Mutational analysis of a minibinder against a phage tail protein

The surface of the phage tail protein covered by the binder consisted of strands and loops, with exposed aromatic and aliphatic side chains among polar and charged ones. An 83-residue helical minibinder lay across it through its second and third helices. All structures and binding effects were computed rather than measured, and may be mistaken.

Target sequence: MAVGSRLDPFSAFLFRVEVRGIVEGFFRECSGLESTIQVIEDPQFGRGMMGKLPGRIVYANLTLRQGLTPSMTLYQWHLQALQGTIQRVNGSILQVGPDGQRQLARWNFTNGWPTKYTGPSFNASNNELSIETFEIVHEGLERVM

Starting binder: SEEEEREVREVEEILDKLLDEVAREPEKFSNEELKKIWEDIKEKVFKFMRQGNVSGAARIFQYYAYFVDLAMEILKKRKEEAQ

Computed backbone of the complex, before any changes:
């Protein structure tokens, strides 16, 4: 792989995280942009087979990986939760193009709070570099773009 | 603005050349030099964010993410060689 060839090693997009309308960080990866309707099987459906009915809605945690957060805001939000104070906040995950300008997709999450934070570190003595990771539990996810 | 765009492009140009050199000749860079590069790129992203230049910050973040991948690979090899 040739570094310096035009953006070949760069991602075609990145994720931008906004909380209360304020940009709080960039991440290379986001998982958990999903919702599931659990299926309840109904043996009395009347077709000689189990019927299928909608059950509870389940939202996966949002996991943001390989990120950079320019302020202490997200960390302090998580610290409040560690101290027993859960502040639920609405926010957005935006998928943007490689130049950070074109919005490709947007999800709004409802009543989110950060259940996990892993800070980045570079340990020159141990040949170790770890990435920043942030995980958000929430109670609603809506794709709006 | 034209001045903000020029500033971002100047940083991109510097990082293009620097990261190309790190990838081609990683043996030229100590762990401490790699850590300094890591810190410097982070500070450039933070600077653009403080200026309200979210697009510029996002563009430089791409260099940060690439460098992290590159540095992790270099450090992994160095750790294996030290064992």

Each mutant was made from the incumbent, the best design so far, and compared with it. All mutations were in the binder.

The first mutant, M72→L, altered a helix 3 methionine resting on target L129. Versus the incumbent, it was probably an equally good binder. Leucine kept the contact, suggesting that either hydrophobic side chain could cover L129.

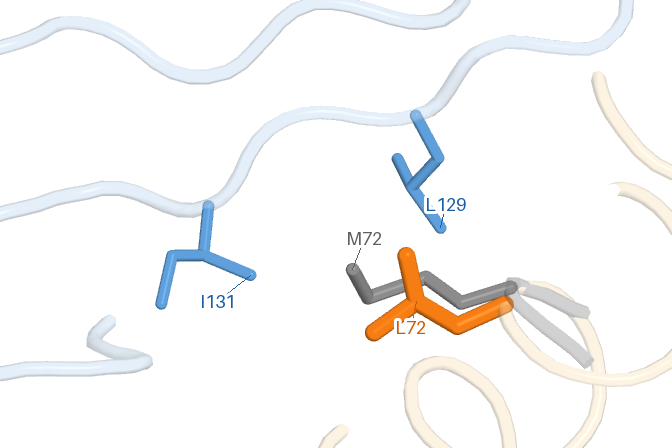
M72→L beside target L129 and I131, with the old side chain gray, the new one orange and target residues blue. These views use one predicted model apiece and draw its polar contacts as dashes; only those that persist from model to model count as bonds in the text.

F46→Y added a hydroxyl to a helix 2 ring lying against target L68 and P70. In the complex, the change was predicted to be affinity-neutral. Tyrosine retained both contacts, and its hydroxyl apparently found no partner.

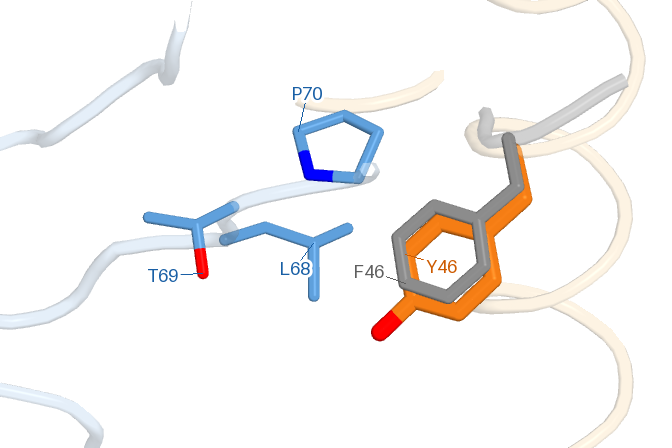
F46→Y with target L68, T69 and P70.

A65→D + R78→Y replaced an alanine whose backbone hydrogen-bonded to target Q66 and an arginine that grazed target N127. The pair did not move predicted binding. D65 formed a salt bridge with target R28, while Y78 made no lasting contact. The binder shifted, gaining contacts through W38 and K42 but losing those of N31 with target A124 and N127, so gains and losses may have cancelled.

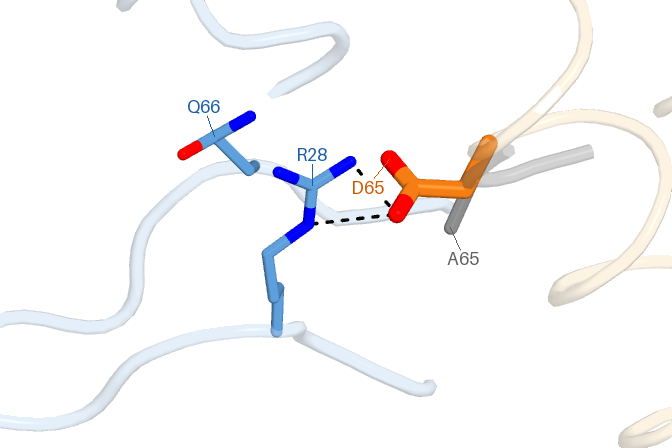
A65→D with target R28 and Q66.

In A57→R + Q62→H, the alanine had touched target F26, while the glutamine had met target F10 and L14 and hydrogen-bonded to the backbone of S11 and P98. This mutant probably bound as well as the incumbent. R57 still reached F26, and H62 kept L14 and the P98 bond, which perhaps sufficed despite several lost contacts.

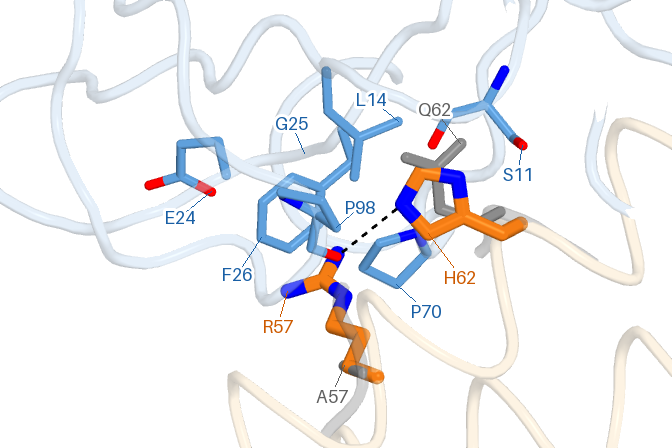
A57→R + Q62→H with target S11, L14, F26 and P98.

F61→W + Y66→L changed a ring seated among target L14, F26, F27, G67 and L68, and another against target P9 and F10. The modelled effect was to reduce affinity. W61 exchanged G67 for R28, and L66 kept both partners. The larger indole may have fitted poorly, or leucine may have covered less surface; the two effects were not separated.

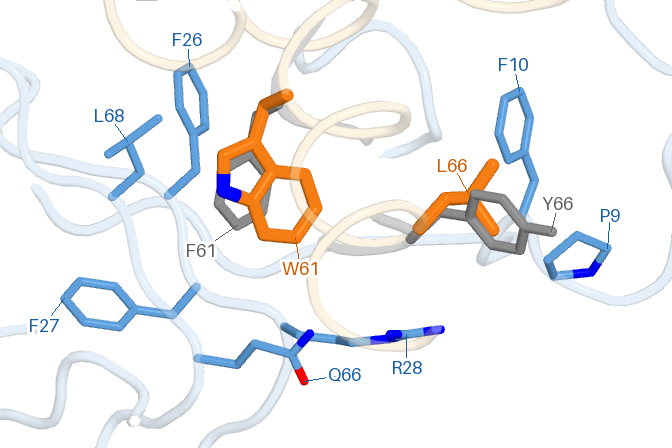
F61→W + Y66→L with target P9, F10, F26, F27, R28 and L68.

V54→L + Q62→N enlarged a valine on target F26 and shortened the glutamine bonded to the target backbone. Predicted binding was essentially unchanged. L54 moved to target V23, and N62 retained F10 and the P98 bond. Like histidine, asparagine lost the S11 bond, which therefore seemed dispensable.

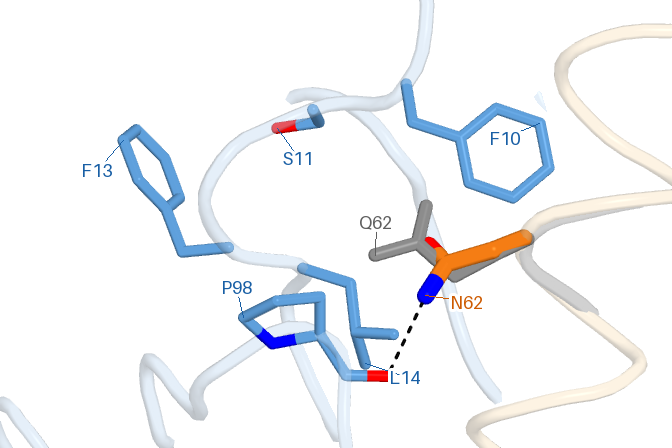
Q62→N with target F10, S11, L14 and P98.

L15→S + A65→L combined a helix 1 leucine that had no steady target contact with the alanine bonded to target Q66. This mutant was probably the stronger binder, and it became the incumbent. L65 lay against target R28 and Q66, its backbone now bonding to R28, and binder V68 gained target I131. Leucine plausibly filled space that alanine had left, although S15, still off the interface, may have contributed.

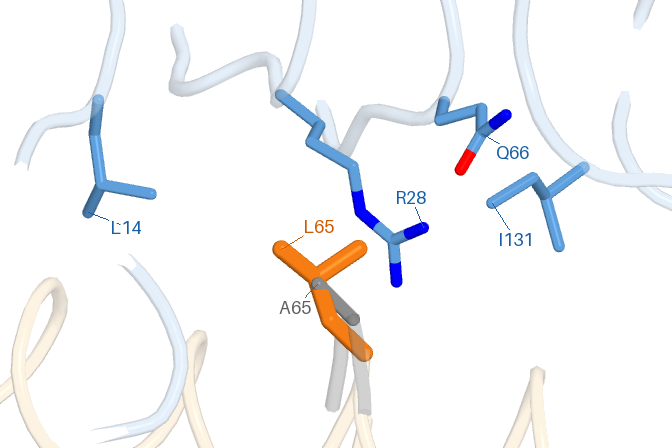
A65→L with target L14, R28, Q66 and I131.

Y64→W + L75→Q altered a tyrosine on target L68 and I131 and a leucine on target F122 and N127. The combination was computed to lower affinity. Both new residues kept those partners, but binder K79 lost N127 and its salt bridge to target E128. That loss, or a polar amide against F122, could have been responsible, as could the bulk of W64.

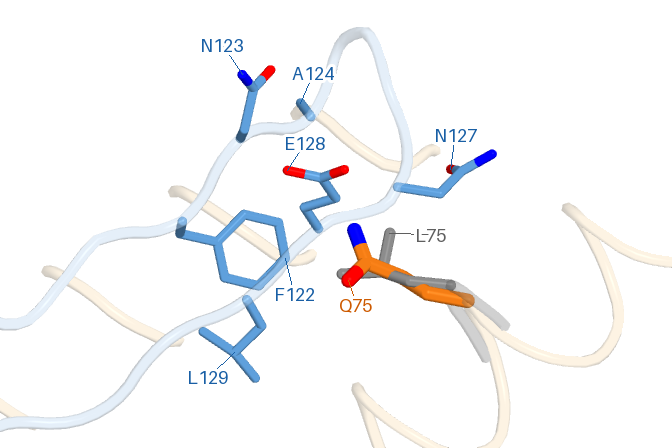
L75→Q with target F122, N127, E128 and L129.

K44→N + M72→K replaced a helix 2 lysine lacking steady target contact and the methionine on target L129. The pair improved predicted binding, and both mutations were carried forward. N44 remained off the interface, while K72 lay on L129, presumably through its methylene groups. No new salt bridge appeared, and the contacts did not explain the gain or assign it to either mutation.

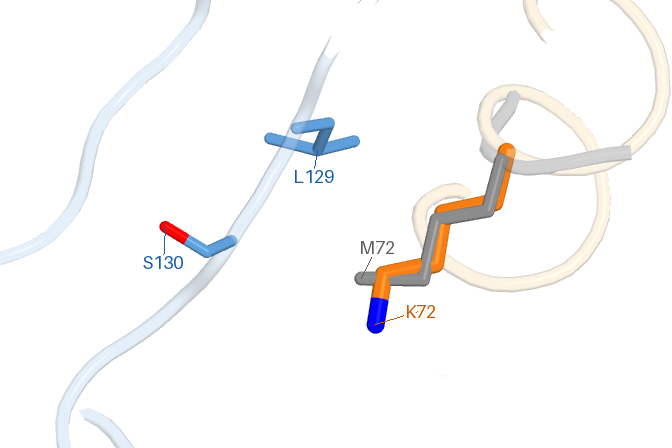
M72→K with target L129 and S130.

A58→V + L65→F enlarged the residues facing target F26 and R28, respectively. Versus the incumbent, this was probably a much weaker binder. V58 additionally reached target D99 and G100, and F65 spread across L14, R28, Q66, G67 and I131 but lost the backbone bond. Binder A57 left F26 and F61 left F27, suggesting that the added bulk disturbed neighbouring packing.

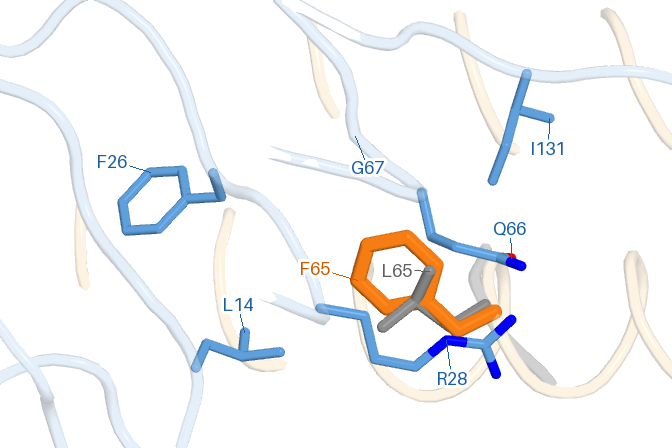
L65→F with target L14, R28, Q66, G67 and I131.

L18→I + K35→E changed a helix 1 leucine with no persistent target contact and a lysine lying on target F122. The modelled change was affinity-neutral. I18 stayed off the interface and E35 still touched F122, so this contact apparently depended little on charge.

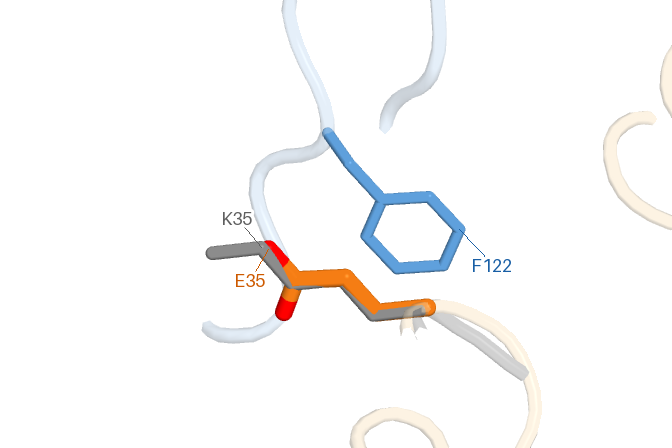
K35→E with target F122.

A58→K alone lengthened the alanine facing target F26. It severely impaired predicted binding. The lysine reached target L14 and G100 and bonded to the G97 backbone, but binder R59 lost D99 and Q62 lost its S11 bond. A long, charged chain probably suited this confined site poorly, consistent with the earlier result involving valine.

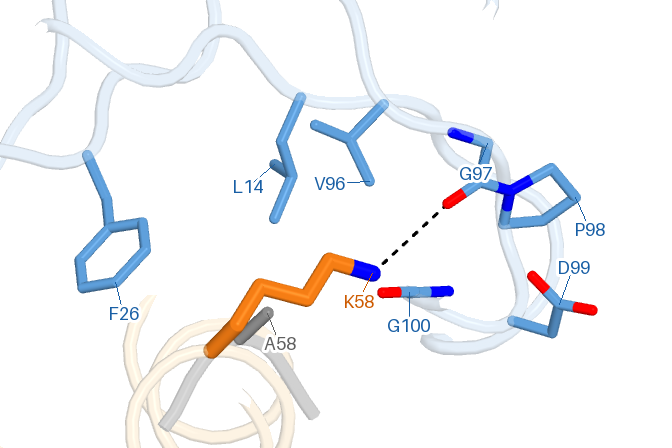
A58→K with target L14, F26, G97, D99 and G100.

L34→F + K42→M replaced helix 2 residues touching target F122 and L68, respectively. This mutant was probably weaker than the incumbent. Both contacts persisted, but binder M49 and A57 lost target F26. Greater hydrophobicity did not appear to help, perhaps because the helices settled differently.

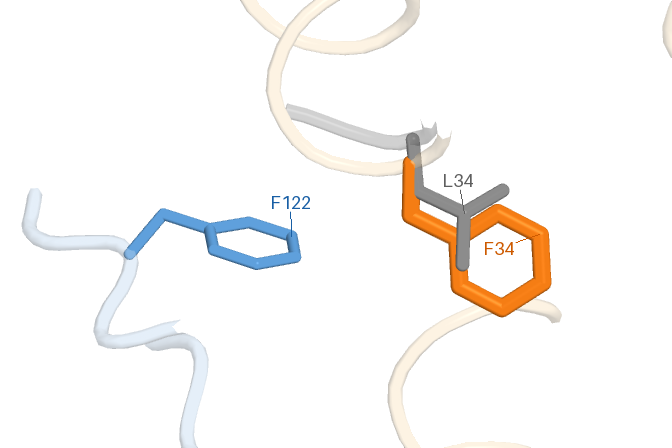
L34→F with target F122.

F46→R exchanged the ring on target L68 and P70 for a flexible, charged chain. It was predicted to enhance affinity, and the mutant became the incumbent. R46 touched only P70 and formed no salt bridge, leaving the gain unexplained by its contacts. Together with the tyrosine result, this suggested that the position did not require a ring.

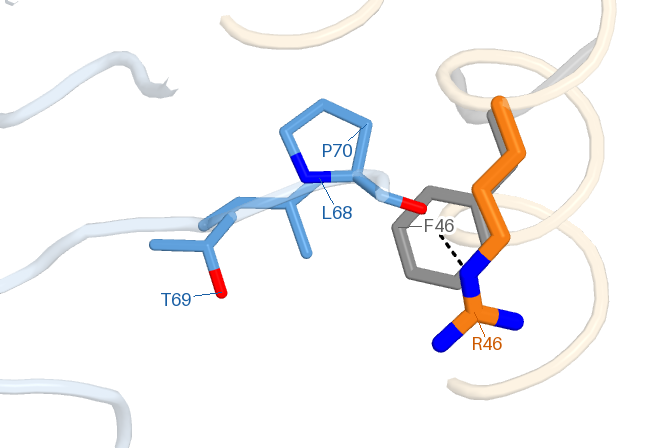
F46→R with target L68, T69 and P70.

V54→K + L65→W replaced a valine then touching target R16, V23 and F26, and the leucine on target R28. Computed binding was greatly impaired. K54 kept V23 but brought positive charge close to R16, while W65 lost the backbone bond and binder Y64 lost I131. Repulsion, crowding or both could account for the decline.

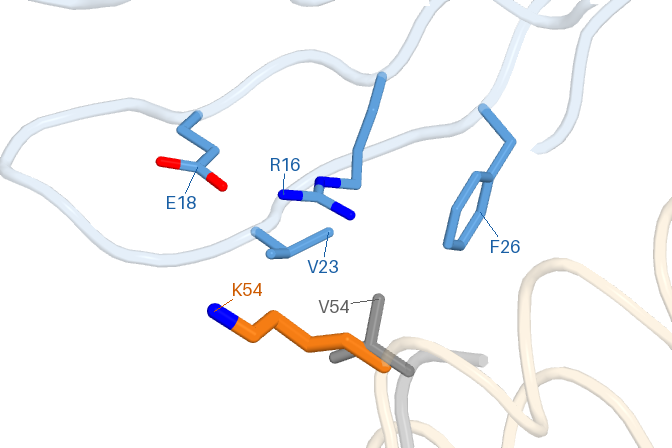
V54→K with target R16, E18, V23 and F26.

L65→H changed only the leucine that rested against target R28 and bonded to it through its backbone. The mutant was probably the weaker binder. Histidine kept the packing contact but not the bond, although binder K72 gained a bond to target Q66. All three rings tried here lost the backbone bond, suggesting that they seated less well than leucine.

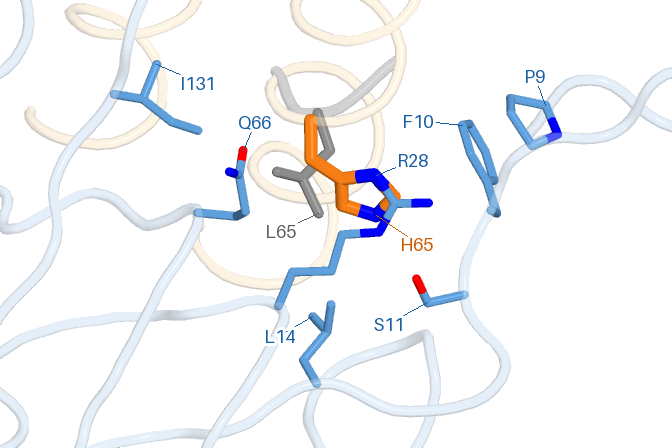
L65→H with target L14, R28, Q66 and I131.

The best design overall carried L15→S + K44→N + F46→R + A65→L + M72→K. It was predicted to bind far better than the starting design, with a confidently modelled interface.

Final binder: SEEEEREVREVEEISDKLLDEVAREPEKFSNEELKKIWEDIKENVRKFMRQGNVSGAARIFQYYLYFVDLAKEILKKRKEEAQ

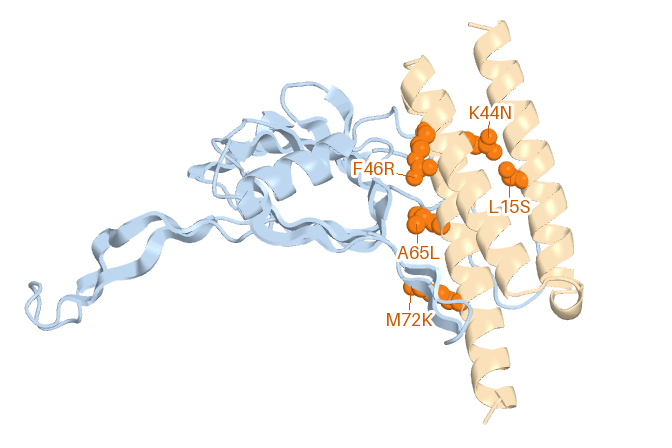
The final complex, with the target pale blue, the binder pale orange and side chains differing from the start as orange spheres.

Overall, the predictions favored a close hydrophobic fit around target F26, with binder F61, a small A58 and an aliphatic residue at 54. Beside target R28 they favored leucine at 65, with the salt bridge from D69 retained. Binder W38, L34 and L75 covered target F122, while K79 paired with target E128. Position 62 accepted several polar residues that bonded to the target P98 backbone. Arginine was preferred at 46, and lysine at 72 was favored in combination with N44.

The predictions argued against enlarging position 58 or placing rings at 65 and, less certainly, against positive charge near target R16, tryptophan at 61 or 64, and a polar residue at 75. Additional contacts were no guarantee of stronger predicted binding.